Side-chain swaps in a nanobody against a bacterial 4Fe-4S ferredoxin

The starting design is a 113-residue nanobody modelled against the helices and loops of a bacterial 4Fe-4S ferredoxin. The structures and the effect of each swap are computed predictions, not measurements.

Target sequence: MSNCLQTPGVVKPVIDRDRCDGKADCVDVCPYNVFELGIMPPEQRTGLGFMTHVRGALNGWKQSFAVRAEACRACGLCVSACPEKAIRLQRD

Starting nanobody: DVQLQASGGGSVQAGGSLRLSCVASQNVSDFSTMGWYRQVPGSQRERVALIFKDRGIYAGSVEGRFTISRDNAKNSIYLQMNNLKPEDSAVYYCRAKRDDEYWGQGTQVTVSS

This is the structural model for those sequences.
């Protein structure tokens, strides 16, 4: 039934800041509450694409953050649920 | 426009069972997620159970006691709530999400000790 690992923190999500637009599907589906919505700090906005700045200015720089990445059990639900395909899972 | 009609709430004694229903005005298979949230006055709405790609996702406090299911023919999802506890008392809301999210009217569940 569950495809999640028994050991948390071995694999963690990485969020592409140019793709994420804060739709929160990953927050909805993660059984271990790895993600929360937040506002991208200004220091992280440099180096992102032009359209990302346009979207950020329009939506208040809302993004999803892996605030409890250590709780991730590599379930894959966040990857599957993200409409912008902004999330990949990566071994730490 | 998507309309969601939730029903099945009521009052039960602790240890009892209830079954919530949510009927959608469109095919339930058209949504990426559907599920149930609950809210106690003065608190934020919390996730109880969702269906995503035919997989049930549950809050830890209800896992093993609640079961979410989908009936595509009836455009409905259900929440079977067993072994109810007083802390399960809340208004329960049906939610469906595609690009936008849609909410049903709440249905009150009251569990007395």
């Amino acid at each position: 039934m569950s495809n999640c690992l028994q050991t948390p923190g071995v694999v963690k999500p990485v969020i592409d800041r140019d793709r994420c637009d804060g739709k929160a599907d990953c927050v909805d589906v993660c059984p271990y509450n790895v993600f929360e919505l937040g506002i991208m700090p200004p220091e992280q906005r440099t180096g992102l694409g032009f359209m990302t700045h346009v979207r950020g200015a329009l939506n208040g720089w809302k993004q999803s953050f892996a605030v409890r990445a250590e709780a991730c059990r590599a379930c894959g639900l966040c990857v599957s649920a993200c409409p912008e395909k902004a999330i990949r899972l990566q071994r730490d | 426009d998507v309309q969601l009609q939730a029903s099945g709430g009521g009052s039960v004694q602790a240890g009892g069972s209830l079954r919530l229903s949510c009927v959608a005005s469109q095919n339930v298979s058209d949504f990426s997620t559907m599920g149930w949230y609950r809210q106690v006055p003065g608190s934020q709405r919390e996730r109880v159970a969702l269906i995503f790609k035919d997989r049930g996702i549950y809050a830890g406090s209800v896992e093993g006691r609640f079961t979410i299911s989908r009936d595509n023919a009836k455009n409905s999802i259900y929440l079977q709530m067993n072994n109810l506890k007083p802390e399960d008392s809340a208004v329960y809301y049906c939610r469906a999400k595609r690009d936008d999210e849609y909410w049903g009217q709440g249905t009150q569940v009251t569990v007395s000790s």

Numbering is sequential along each chain, not by an antibody scheme. In the binder's CDR2, Phe52 rests against target Val29, Leu77, Ser80 and Ala81, and Ile57 against target Val29, Pro31 and Leu77. Binder Leu50 meets target Asp28, and binder Arg55 lies along target Leu77. In CDR3, Arg95 forms a salt bridge with target Asp28, while Lys97 pairs with target Asp25 and Asp28 and hydrogen-bonds to the target backbone at Lys23. Framework Arg47 bonds to the backbone of target Asp28 and Cys30. Each variant is made from, and compared with, the best design so far, called the parent.

S32Y with R95S scores far below the starting design, and the variant has no reliable placement on the target. In CDR1, a small serine that grazed target Asp25 becomes a bulky ring, while CDR3 gives up the arginine that paired with target Asp28. The lost charge is a plausible cause, but the two swaps cannot be separated.

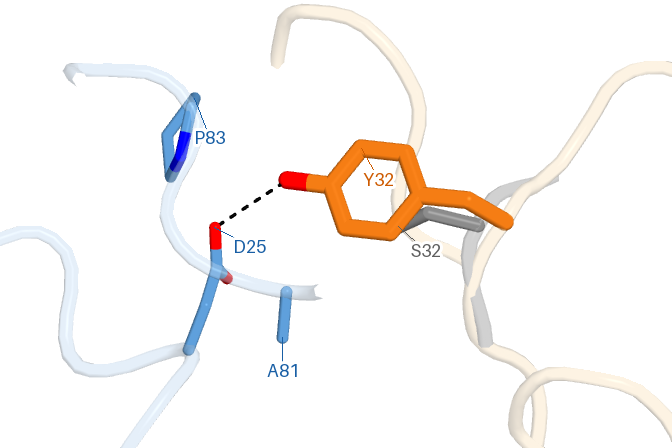
S32Y near target Asp25, Ala81 and Pro83, with the old side chain gray, the new one orange and target residues blue. Throughout, dashed lines are the polar contacts of just the one model drawn; the text counts only contacts that most of the models share.

D100R with E101P scores above the starting design and becomes the parent. Neither CDR3 position holds a lasting contact with the target before or after, so contacts do not explain the gain. Removing two negative charges and adding a positive one may suit a site bearing aspartates, or proline may stiffen the loop.

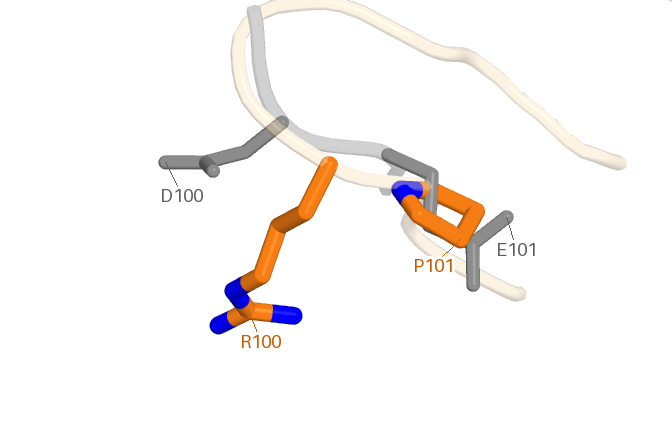
D100R and E101P, with no target residue near enough to draw.

S29L leaves predicted affinity about level, and the parent stays. This CDR1 position makes no persistent contact with the target as serine or leucine, so the added hydrophobic surface appears to have no partner.

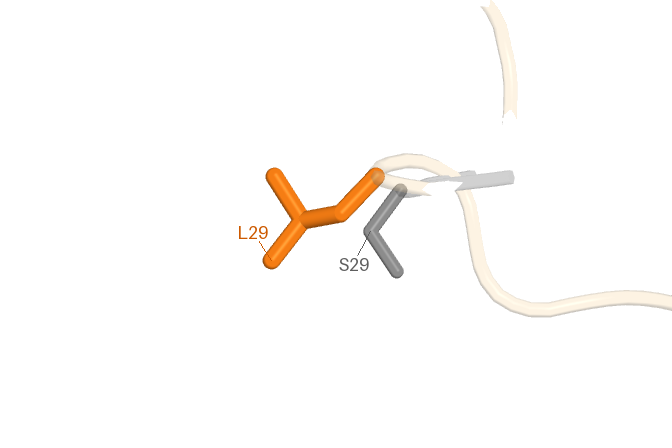
S29L, with no target residue within drawing range.

With R55H and I57W, predicted affinity is far lower, and no dependable pose emerges. In the parent, Arg55 lies against target Met1 and Leu77, and Ile57 fits against target Val29, Pro31 and Leu77. Tryptophan may be too large for the isoleucine's place, though this pair alone cannot assign the loss.

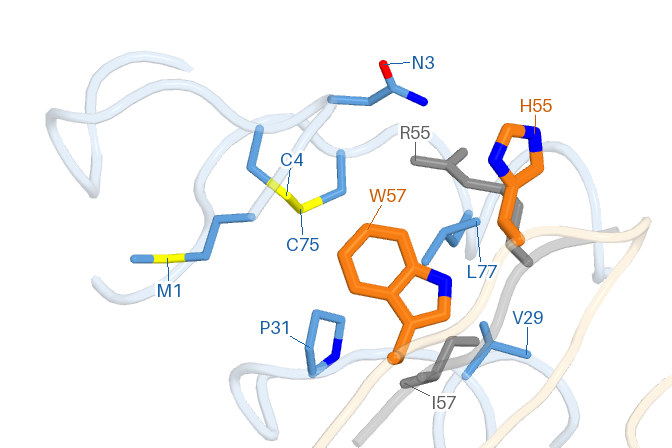
I57W and R55H among target residues including Met1, Val29, Pro31 and Leu77.

F52K with R95G scores far below the parent, leaving the binding geometry uncertain. One swap puts a charge where a ring covered target Val29, Leu77, Ser80 and Ala81. The other removes a salt bridge to target Asp28. Either could be costly, since together they disturb both the nonpolar and the charged parts of the interface.

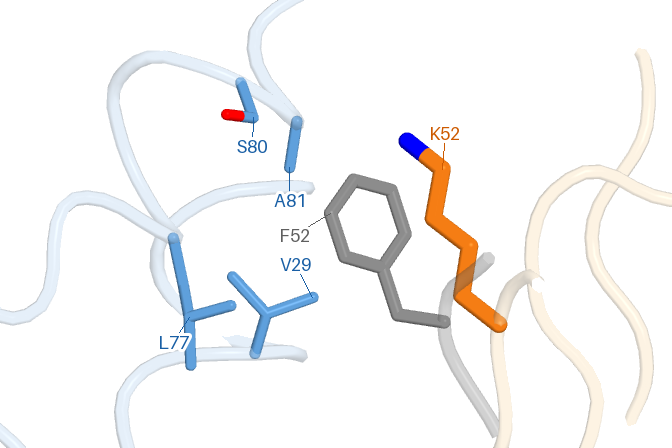
F52K, overlaid on the parent's pose, with target Val29, Leu77, Ser80 and Ala81.

Predicted affinity is lower for R55P with G56N. Proline loses the arginine's contacts with target Met1 and Leu77, and asparagine does not keep the glycine's faint touch on target Met1. Nearby, binder Leu50 trades target Asp28 for Val29, and binder Ile57 loses target Pro31. Rigid proline and the loss of flexible glycine may reshape the CDR2 turn.

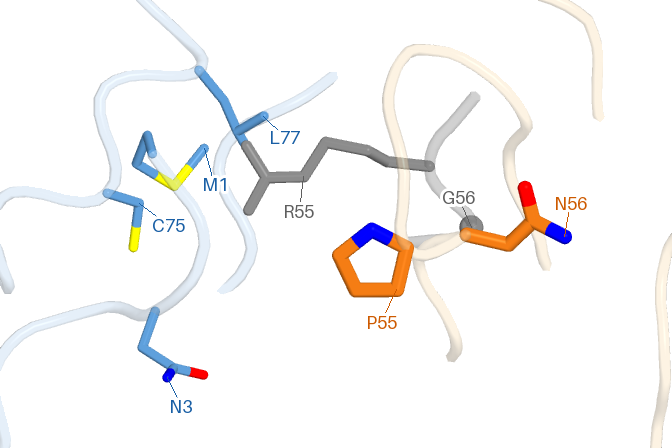
R55P and G56N with target Met1, Asn3, Cys75 and Leu77.

The variant carrying K53Y and G56V scores far below the parent and cannot be placed with confidence. Binder Lys53 only brushed target Ser80, as binder Gly56 did target Met1, so those contacts hardly explain so large a drop. The aromatic ring or the beta-branched valine may fit the turn poorly.

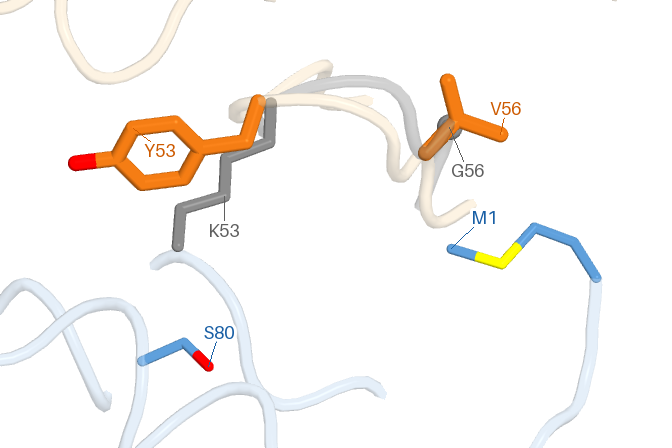
K53Y and G56V, overlaid on the parent's pose, with target Met1 and Ser80.

K53R alone scores about even with the parent and is not kept. Arginine preserves the positive charge and, like lysine, only skims target Ser80.

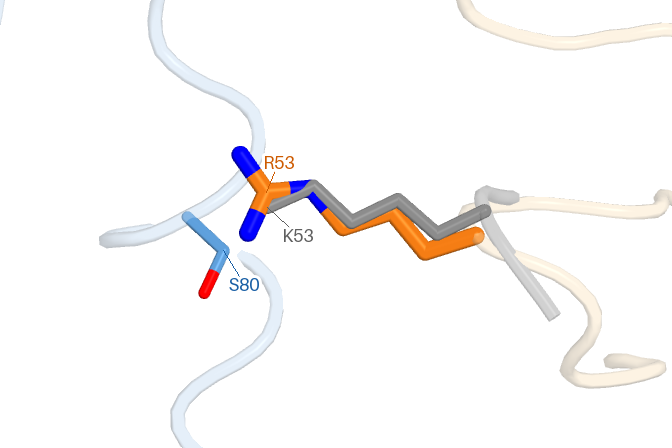
K53R beside target Ser80.

K53R with G56L gives higher predicted affinity, and both swaps carry forward. Binder Arg53 now hydrogen-bonds to the backbone of target Ser80, and binder Leu50 adds a contact with target Val29. Since K53R alone was neutral, the gain seems to need G56L, by itself or in partnership. The leucine loses the glycine's slight contact with target Met1 and makes no stable one of its own, so it may act through the shape of the loop.

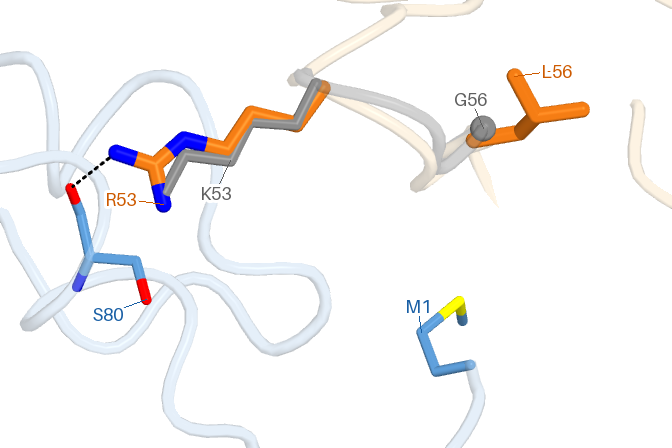
K53R and G56L with target Met1 and Ser80.

L50N with I57V scores far below the new parent. Binder Asn50 gains a hydrogen bond to the backbone of target Asp28 but gives up leucine's packing against target Asp28 and Val29. Binder Val57, one carbon smaller than isoleucine, keeps target Val29 and Pro31 but no longer reaches Leu77. The new polar bond apparently cannot repay the lost nonpolar contact.

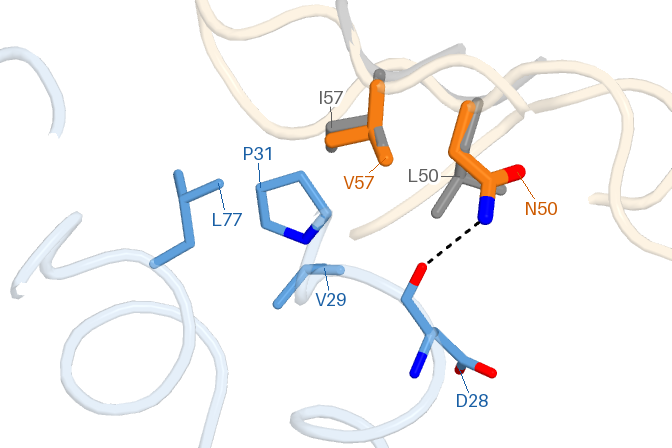
I57V and L50N with target Asp28, Val29, Pro31 and Leu77.

Predicted affinity is essentially unchanged by R55H, so the parent keeps arginine. Histidine leans on target Leu77 as arginine does, which suggests that this contact needs no full positive charge. It also points to I57W as the likelier problem in the earlier pair, although the parent has changed since then.

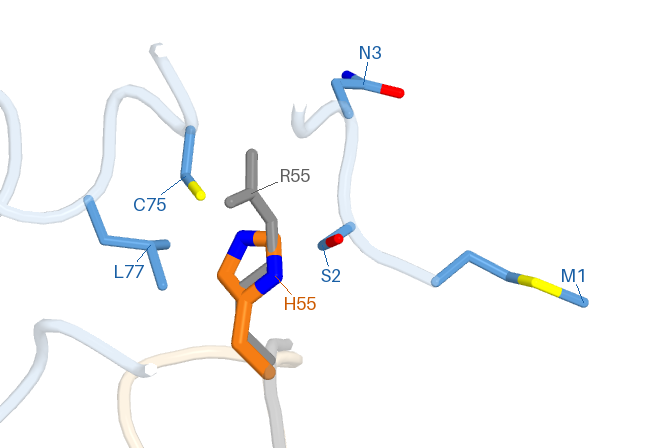
R55H with target Met1, Ser2, Asn3, Cys75 and Leu77.

S32K scores above the parent and is adopted. Where serine scarcely reached target Asp25, the longer, positive lysine forms a salt bridge with it and hydrogen-bonds to the backbone of target Ala81. Binder Arg53 loses its bond to target Ser80, and binder Lys97 loses some packing against target Asp25 while keeping the salt bridge. This lone swap earns the credit, probably because its new polar contacts outweigh those losses.

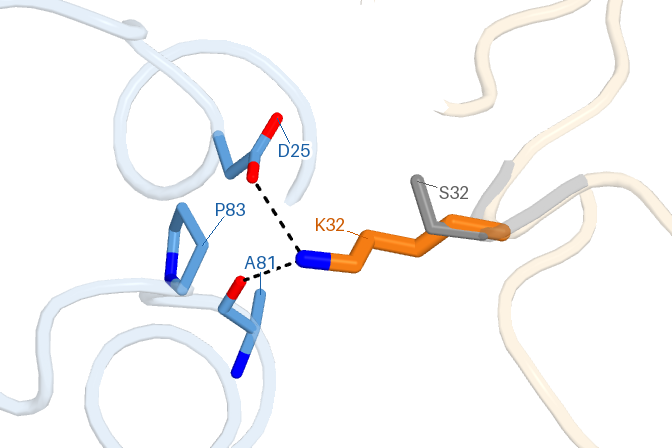
S32K with target Asp25, Ala81 and Pro83.

S29L with R55H scores on a par with the parent, and neither is retained. Binder Leu29 again finds no regular partner. Binder His55 stays against target Leu77 and adds a hydrogen bond to target Ser2, showing that an extra modelled bond need not raise predicted affinity.

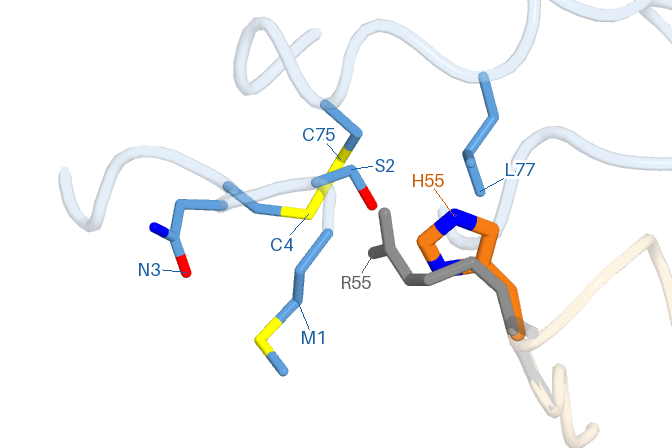
R55H among target residues including Met1, Ser2 and Leu77.

For K32I with K97R, predicted affinity is far lower. Isoleucine loses both of the lysine's links, to target Asp25 and Ala81. Binder Arg97 lies against target Asp25 and still pairs with it, but drops the bridge to target Asp28 and the backbone bond to target Lys23. A new hydrogen bond from binder Tyr37 to target Asp28 does not rescue the variant. Either swap may be responsible, and keeping the charge at position 97 does not here keep all its contacts.

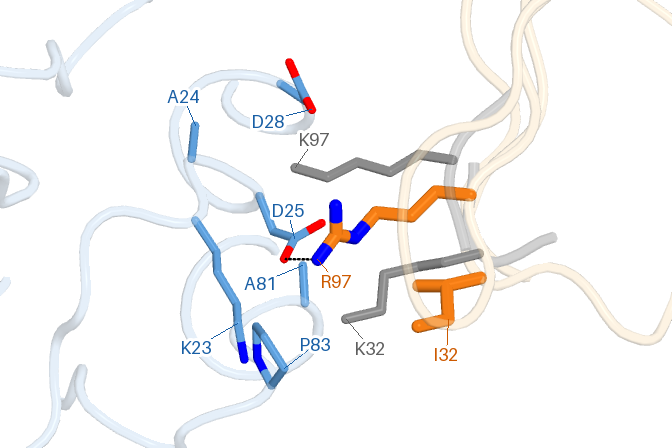
K97R and K32I among target residues including Lys23, Asp25, Asp28 and Ala81.

I57F with K97H scores far below the parent, with no trustworthy arrangement of the two chains. Histidine is shorter than lysine and mostly neutral, making it an unlikely substitute between target Asp25 and Asp28. Phenylalanine meanwhile puts a rigid ring where isoleucine met target Val29, Pro31 and Leu77. Both could contribute.

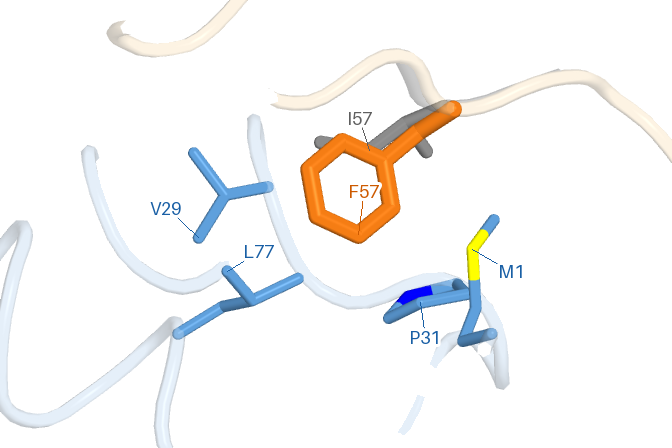
I57F, overlaid on the parent's pose, with target Met1, Val29, Pro31 and Leu77.

Y58H with R95M gives much lower predicted affinity, and the nanobody shifts on the target. Binder position 58 has no consistent contact as either residue. Methionine at 95 retains much of arginine's length but not its charge, and the bridge to target Asp28 disappears. Every variant lacking Arg95 has fallen sharply, though each carries a second swap.

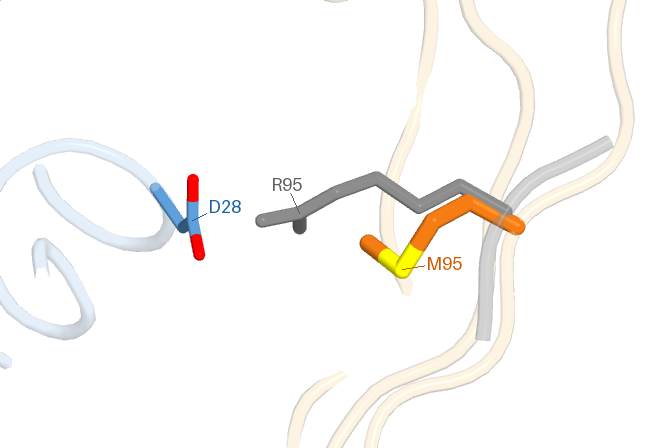
R95M beside target Asp28.

I57F on its own scores far below the parent. The ring keeps target Leu77 but loses Val29 and Pro31. Its neighbours suffer too: binder Leu50 comes off target Asp28, and binder Phe52 off target Ser80. Both residues are hydrophobic, so shape is the likely difference, and this swap could by itself account for the drop seen alongside K97H.

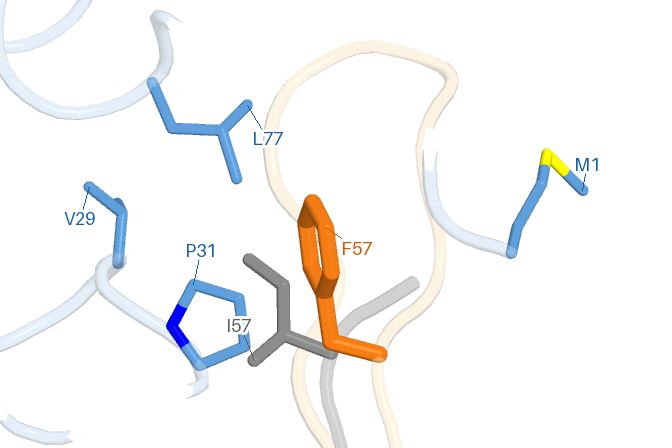
I57F with target Met1, Val29, Pro31 and Leu77.

The best design overall is the parent established by S32K, which also carries K53R, G56L, D100R and E101P. It scores far above the starting design, and its interface is predicted with moderate confidence.

Final nanobody: DVQLQASGGGSVQAGGSLRLSCVASQNVSDFKTMGWYRQVPGSQRERVALIFRDRLIYAGSVEGRFTISRDNAKNSIYLQMNNLKPEDSAVYYCRAKRDRPYWGQGTQVTVSS

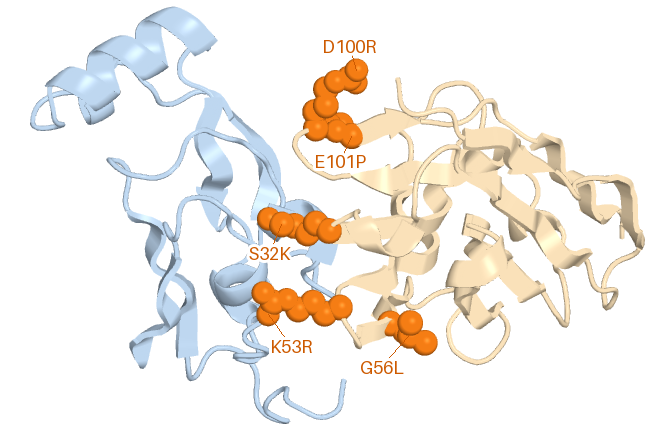
The whole final complex, with the target pale blue, the binder pale orange and side chains that differ from the start as orange spheres.

Against this target, the predictions favor long, positive side chains facing Asp25 and Asp28. On the binder, that means Lys32 for the first aspartate, Arg95 for the second and Lys97 spanning both. Only the benefit of Lys32 is isolated; the case for the other two rests on paired swaps. Binder Arg47 adds hydrogen bonds to the target backbone, though no variant tests it.

Beside these charges, the predictions favor a close nonpolar fit over target Val29, Pro31, Leu77 and Ala81, supplied by binder Leu50, Phe52 and Ile57. Binder position 55 accepts arginine or histidine against target Leu77. The binder pairs Arg53 with Leu56 and Arg100 with Pro101 are also favored, probably through indirect effects. The predictions argue against an aromatic ring at binder position 57 and, less cleanly, against removing the positive charges at 32, 95 and 97, making 50 or 52 polar, or putting Pro55 with Asn56, or Tyr53 with Val56, into the CDR2 turn.